# Recognition of an archaeal O-methyltransferase by a minibinder

A methionine on one of the target's helices stood out in this site, with five side chains of the starting binder gathered around it. The target was an O-methyltransferase from a Candidatus Woesearchaeota archaeon, and the binder was a largely helical minibinder of 63 residues.

Target sequence: MKINDILKKQEKLNKGGKFSTINRETGHFINLLIKMRDPKKVLEIGTSIGYSSIWIASALNKNAELITLERWPERAEIAKKFFRQANLPIILIEGDAIEVIPKLRTKFDAVFIDAAKADYLKYLHLLILNKKLNKHTLIIADNTVSHASKMQDFLKFAEKKKAITAEIGKGVTFFRL

Starting binder: MKRNLNPAQKKELKRLLGLAVAHLAPVDPDSPEAVAEAVSQMPQEKINALQDIMERFFFRLLR

Computed backbone of the complex, before any changes:
Amino acid sequence: MKINDILKKQEKLNKGGKFSTINRETGHFINLLIKMRDPKKVLEIGTSIGYSSIWIASALNKNAELITLERWPERAEIAKKFFRQANLPIILIEGDAIEVIPKLRTKFDAVFIDAAKADYLKYLHLLILNKKLNKHTLIIADNTVSHASKMQDFLKFAEKKKAITAEIGKGVTFFRL
Amino acid sequence: MKRNLNPAQKKELKRLLGLAVAHLAPVDPDSPEAVAEAVSQMPQEKINALQDIMERFFFRLLR
Repeated sequence: MKINDILKKQEKLNKGGKFSTINRETGHFINLLIKMRDPKKVLEIGTSIGYSSIWIASALNKNAELITLERWPERAEIAKKFFRQANLPIILIEGDAIEVIPKLRTKFDAVFIDAAKADYLKYLHLLILNKKLNKHTLIIADNTVSHASKMQDFLKFAEKKKAITAEIGKGVTFFRL
Repeated sequence: MKRNLNPAQKKELKRLLGLAVAHLAPVDPDSPEAVAEAVSQMPQEKINALQDIMERFFFRLLR
């Protein structure tokens, strides 16, 4: 099945915002960021139904992969179905990101954060503490305009890194560590 | 595609592009020479992606 057909099906499934997926313009922006960074290992925190996962993984080159974390079994099952259709290098791990991150056995070149809004800095600190990042790791965060009040600690950290915030969709912020 | 940017907008766009390259490639963000060198050595696929970022997203930040 062609990637665009899968994306269209996911957009229909998310009608009315049922799964709180990013919009298509945001997906395209994240895809371009990933193409520029050209990462070998990407972590996504917050799979939902896998819409952003498809945008990220479709930008990956040979021998690269996406690991994506989803705590809710129903969402994880929906995402797995789409990932089988896409035939992309995506590994879904079902579980709470706080519990899964310490158990990961690789370093990431890029991280996309799109889960619990109050926990963005907590996720980042946990990744740093467990040595899952390197000095070139690209951090991408969604909802940074719409939910800014819930993540002031993360935004303060990002500002110290001279982050760029694009007012696309609900706001996308990116910076390297 | 041509854009009419005033001097302040041109300066901000240049700052954004340099900063974006610094985040997305392993270069010294405080060295315009290193940023320019990184861009000159990028494969065409990455140049195309950077141009798309500029044209589709960064120009809107200048308003």

That methionine, Met36, belonged to a nonpolar surface that included Phe29, Leu32 and Leu33 and the strand residues Leu138, Ile164 and Phe174. Each variant was made from the best design so far, called the reference, and compared with it. All structures, and whether binding rose or fell, were computed and never checked by experiment.

## The binder's tail near target Glu25

R60F was predicted to impair binding severely. Arg60, in the binder's short strand, had formed a salt bridge with target Glu25, whereas the phenylalanine lay against target Ile164, Phe174 and Arg176. The binder's third helix also lost contacts with target Met36 and His28. The ring had found nonpolar partners, but apparently at the expense of the charge pair and the seating of that helix.

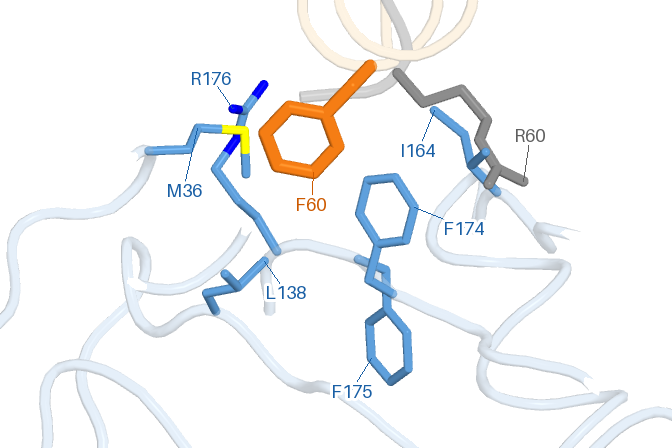
R60F, with the old binder laid onto the new pose, the old side chain gray, the new one orange, and target residues including Ile164, Phe174 and Arg176 blue. The close-ups each come from a single predicted structure, whose polar contacts are dashed; some don't hold up in repeat predictions, and the text doesn't count them.

A large predicted loss of binding also followed F57G. From a binder loop, Phe57 had rested against target Glu25, Phe29 and Ile168; with glycine there, the binder could not be placed reliably. Glycine offers no side chain to bury and loosens the backbone, and either effect may have contributed.

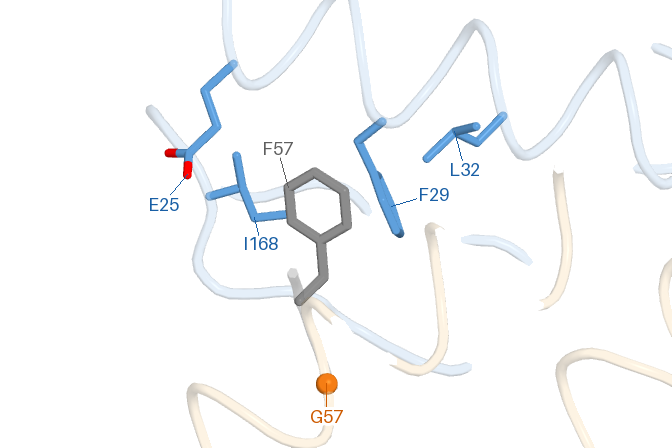
F57G laid onto the earlier pose, beside target Glu25, Phe29, Leu32 and Ile168.

## The first helix and the loops around the site

Together, H23R and F57S were predicted to impair binding greatly. His23, in the binder's first helix, had hydrogen-bonded to the backbone of target Lys162 and Arg176 while touching Ile164, Phe174 and Phe175. Serine meanwhile removed the ring at binder position 57. No dependable model of the complex emerged, and this variant could not separate the two effects.

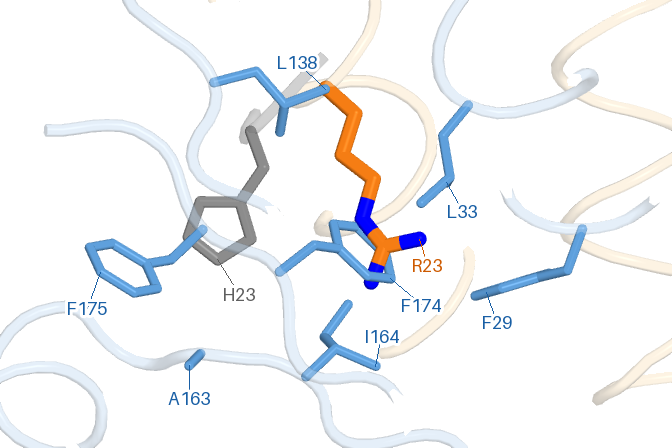
H23R from the double variant, laid onto the earlier pose near target Ile164, Phe174 and Phe175.

H23R alone was enough to impair predicted binding severely, again leaving the binder's placement uncertain. Arginine can donate hydrogen bonds, but it is longer and more flexible than histidine. The compact ring probably suited a position that required both reaching the target's backbone and fitting against nonpolar side chains.

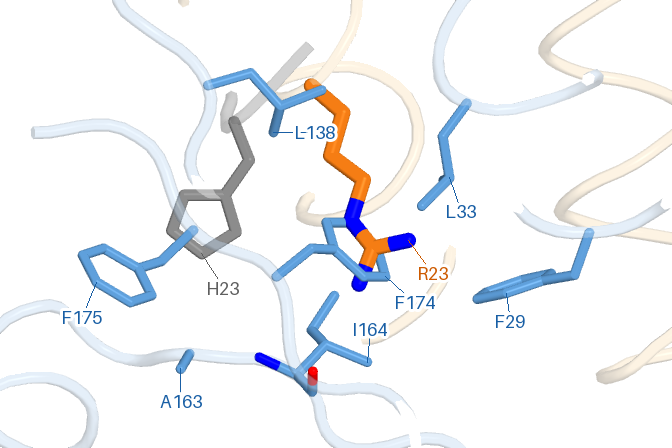
The single edit H23R laid onto the earlier pose, with target Ala163, Ile164, Phe174 and Phe175 among the residues drawn.

The variant carrying M42G and F57V was predicted to bind far more weakly. Binder loop residue 42 lost its contact with target Met36, and Val57 lay against target Ala166, Glu167 and Ile168, away from Glu25 and Phe29. New hydrogen bonds from the binder's backbone reached target Arg176, but the salt bridge from binder Asp30 to target Lys162 disappeared. Both edits removed nonpolar bulk, and either could have been responsible.

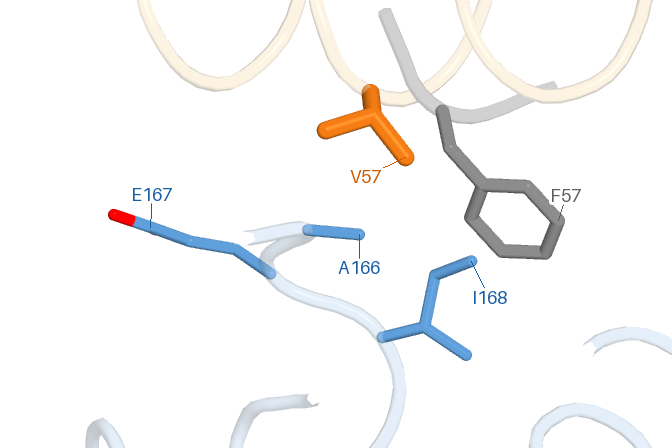
F57V beside target Ala166, Glu167 and Ile168, with the old binder laid onto the new pose.

Pairing V27I with R60K was predicted to impair binding. Binder loop residue Val27 had only grazed target Arg176, and Ile27 formed a backbone hydrogen bond to it. Lys60 preserved the salt bridge to target Glu25. These contacts did not explain the loss.

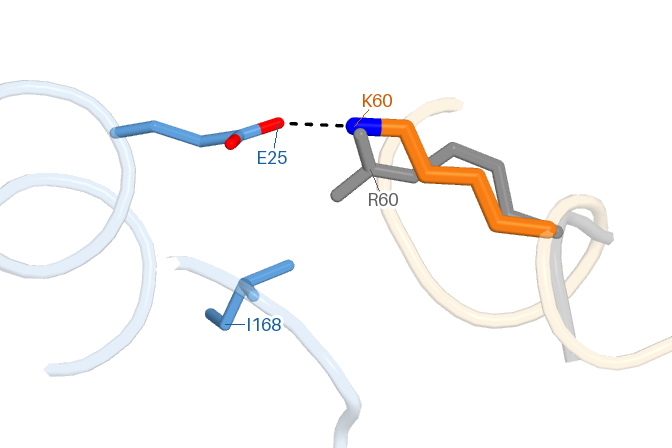
R60K beside target Glu25 and Ile168.

For L24P, the prediction was a severe loss of binding. Leu24, in the binder's first helix, had nestled among target Leu33, Met36, Leu138 and Phe174, and the proline variant had no trustworthy bound arrangement. Proline lacks both leucine's reach and the amide hydrogen used in helical bonding, so it may have disturbed packing and backbone together. The starting design remained the reference.

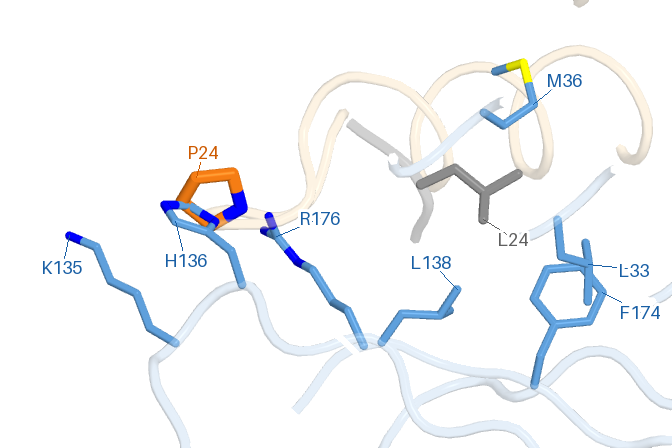
L24P laid onto the earlier pose, near target Leu33, Met36, Leu138 and Phe174.

## The target's strand around Ile164 and the neighbouring patch

F58K was predicted to improve binding greatly, and this variant became the reference. In the loop before the binder's strand, Phe58 had touched target Ile164. Lys58 instead lay against target Glu167, and their backbones shared a hydrogen bond. The binder shifted, bringing its Phe59 onto target Phe29 and Ile164 and its Ala49 onto target Leu32, while its His23 and Leu24 left target Phe174.

Lysine's positive charge may have suited the acidic neighbour, although the new hydrogen bond did not involve its side chain. A plausible reading is that the edit let the tail settle differently, with the adjacent phenylalanine taking over the nonpolar role.

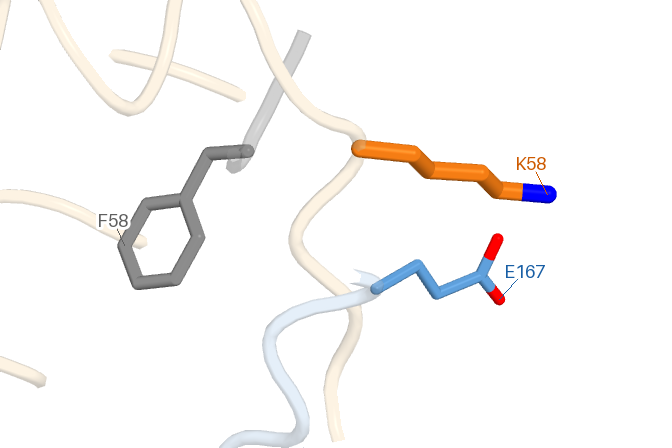
F58K beside target Glu167, with the old binder laid onto the new pose.

Against this reference, F57L with L62F was predicted to impair binding. Binder Leu62, just past the strand, had fitted against target Leu155, Ala158, Glu159 and Ala163 and paired its backbone with that of Ala163. Phe62 made no lasting contact. The pose shifted, and binder residue 57 exchanged target Glu25 and Ile168 for Ile164 and Ala166. Losing the leucine anchor was a likely cost, but neither edit was tested alone.

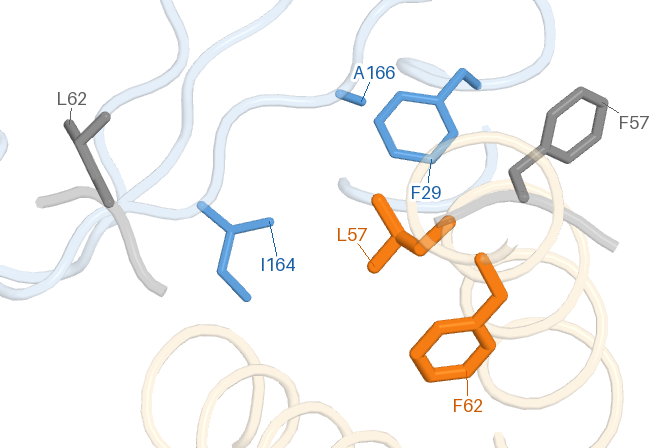
L62F and F57L with target Phe29, Ile164 and Ala166, the old binder laid onto the new pose.

Predicted binding fell sharply with L24Y and L61V. Binder Leu24 had contacted target Leu33, Met36 and Leu138, and Leu61, in the binder's strand, had leaned on target Lys162. The variant could not be positioned with confidence. Tyrosine may have been too large or polar for the patch, though the shorter valine could also have mattered.

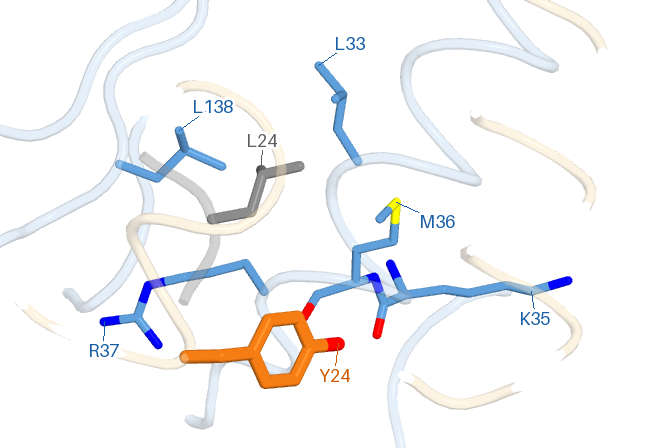
L24Y laid onto the earlier pose, near target Leu33, Met36, Arg37 and Leu138.

## Around target Lys35 and Met36

K46L left predicted binding essentially unchanged, and the reference stood. Lys46, in the binder's third helix, had touched target Lys35 and Met36 and hydrogen-bonded to the Lys35 backbone. Leucine gave up that bond, kept both neighbours and reached target Leu32. The extra packing, here and elsewhere, may have roughly balanced the lost bond.

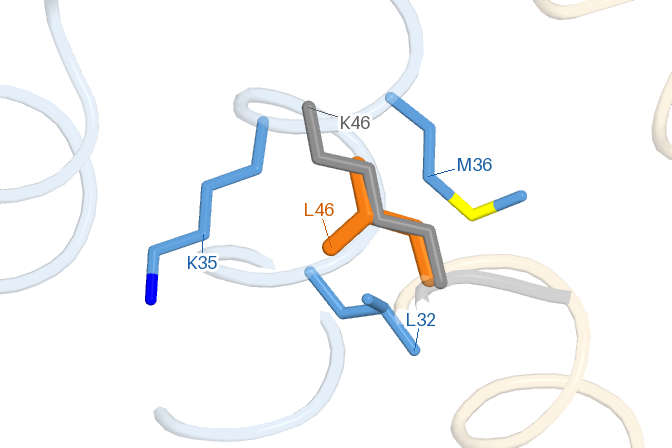
K46L beside target Leu32, Lys35 and Met36.

Combining M42Y with K46L was predicted to improve binding, and both edits were carried into the new reference. Like the methionine before it, binder Tyr42 lay against target Met36, but it also hydrogen-bonded to that residue's backbone. Binder Leu46 contacted target Lys35 and Met36, and binder Pro26 gained a contact with target Arg176. Since K46L alone had been neutral, the gain pointed to the tyrosine, at least in the company of Leu46.

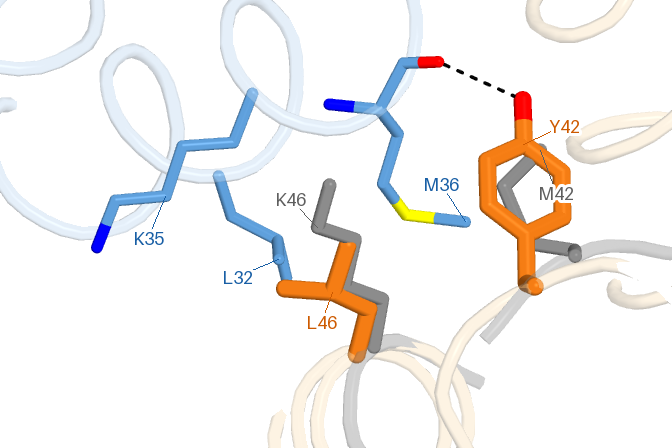
K46L and M42Y around target Leu32, Lys35 and Met36.

## The binder's terminus and the Met36 surface

R63K made no appreciable difference to predicted binding and was not kept. Arginine and lysine at the binder's last position both merely brushed target Glu159, so the exchange preserved the charge and had little contact to disturb.

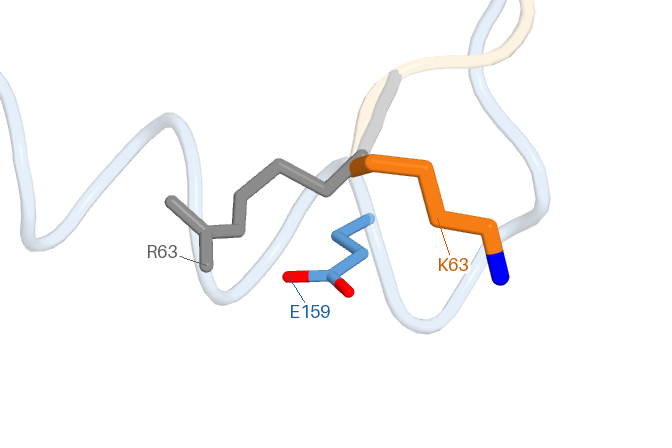
R63K near target Glu159.

L16A together with L24N was predicted to impair binding severely. In the binder's first helix, residue 16 lost its hold on target Ile164, and Asn24 only skimmed target Leu33, Met36, Arg37 and Leu138. Binder His23 also lost its hydrogen bond to the backbone of target Arg176. Replacing two leucines with a small and a polar side chain probably loosened the helix, although each edit's share was unknown.

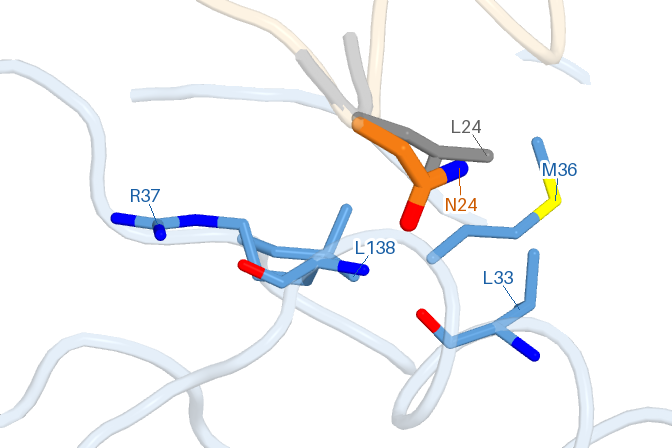
L24N near target Leu33, Met36, Arg37 and Leu138.

With R63I, predicted binding stayed level and the reference was retained. Isoleucine, like arginine, made only glancing contact with target Glu159. Even the positive charge at this end of the binder therefore seemed dispensable.

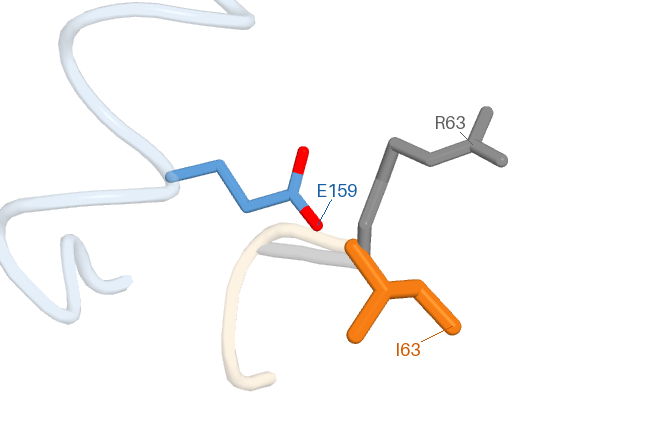
R63I near target Glu159.

Y42K was predicted to impair binding. Binder Lys42 kept both the contact with target Met36 and the hydrogen bond to its backbone, so the pattern of contacts did not account for the decline. Tyrosine's rigid ring may have covered the methionine better, or a positive charge may have been unwelcome near target Lys35 and Arg37. The hydrogen bond alone was apparently insufficient.

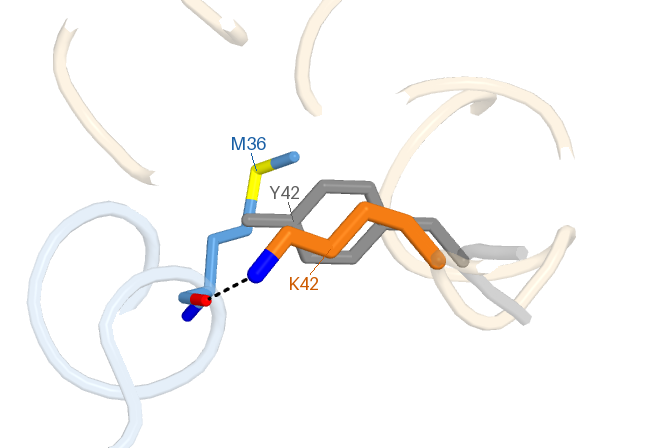
Y42K beside target Met36.

The pair V21I and L46D was predicted to leave binding about the same and was not adopted. Binder residue 21, in the first helix, remained at the fringe of target Met36. Asp46 kept the contacts with target Lys35 and Met36 and formed a salt bridge to Lys35, as did binder Glu45. Such charge pairs often gain little over their interactions with water, which might explain the lack of benefit.

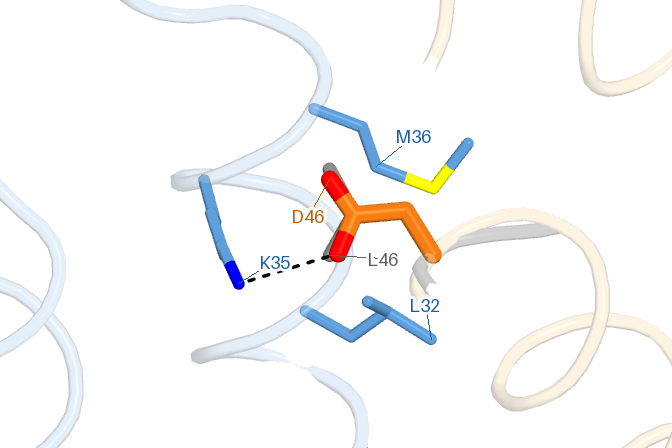
L46D beside target Leu32, Lys35 and Met36.

L24P, now made in the reference carrying Tyr42, Leu46 and Lys58, was again predicted to impair binding greatly. Proline kept none of leucine's packing against target Leu33, Met36 and Leu138. The binder shifted, and its Leu19 and His23 lost their contacts with target Lys162. The gains elsewhere had evidently not relieved the dependence on this part of the first helix.

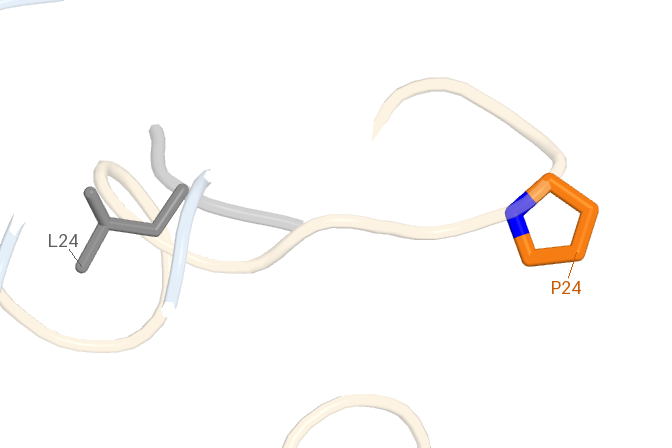
L24P, with the old binder laid onto the new pose.

L24E brought a large predicted loss of binding. Binder Glu24 left the nonpolar patch and made only a backbone hydrogen bond to target His136. As the pose shifted, binder His23 lost its bond to the backbone of target Lys162 and its contact with Ile164. Burying a carboxylate is costly, and the result fitted the inference that this position needed a nonpolar side chain of about leucine's shape.

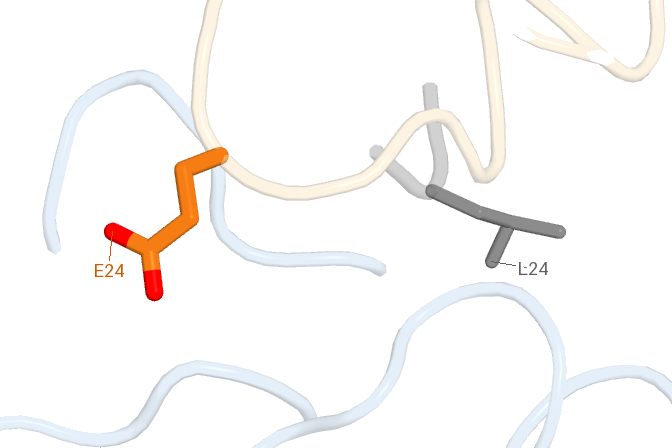
L24E, with the old binder laid onto the new pose.

## The interface as a whole

The best design carried M42Y, K46L and F58K. It was predicted to bind far better than the starting design, and its interface was modelled with confidence.

Final binder: MKRNLNPAQKKELKRLLGLAVAHLAPVDPDSPEAVAEAVSQYPQELINALQDIMERFKFRLLR

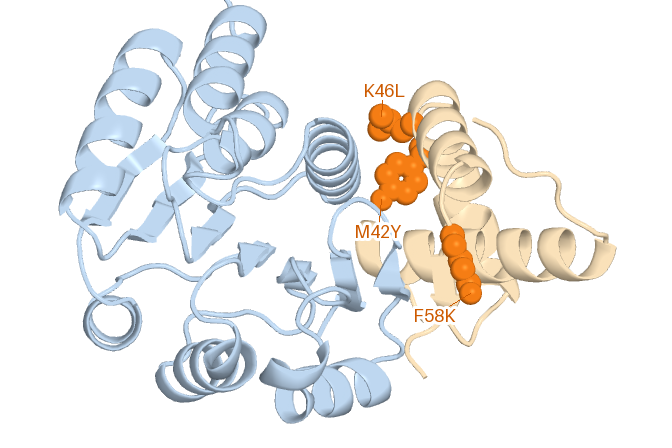
The final complex, with the target pale blue, the binder pale orange and the side chains that differ from the start as orange spheres.

The predictions favored a first helix with leucine at binder position 24, against target Leu33, Met36 and Leu138, and histidine at 23, bonded to the backbone of target Lys162 and Arg176. Proline or glutamate at 24 and arginine at 23 were the clearest choices to avoid in this helix. Tyrosine and asparagine at 24 also fared badly, though each came with a second edit.

In the binder's tail, the predictions favored phenylalanine at 57, lysine over phenylalanine at 58, and arginine at 60; glycine at 57 and phenylalanine at 60 were strongly disfavored in the starting design. In the preferred arrangement, binder Phe59 covered target Phe29, Ile164, Ala166 and Ile168, and binder Leu62 lay against the target helix at Leu155 and Ala158. The backbones of binder residues 58, 60 and 62 paired with those of target Glu167, Thr165 and Ala163.

Beside target Met36, the preferred residue at binder position 42 was tyrosine, which offered both a ring and a hydrogen bond. Binder positions 46 and 63 tolerated charged and nonpolar side chains alike, and added salt bridges to target Lys35 brought no predicted gain. Overall, the predictions favored well-fitted nonpolar side chains held in place by hydrogen bonds to the target's backbone.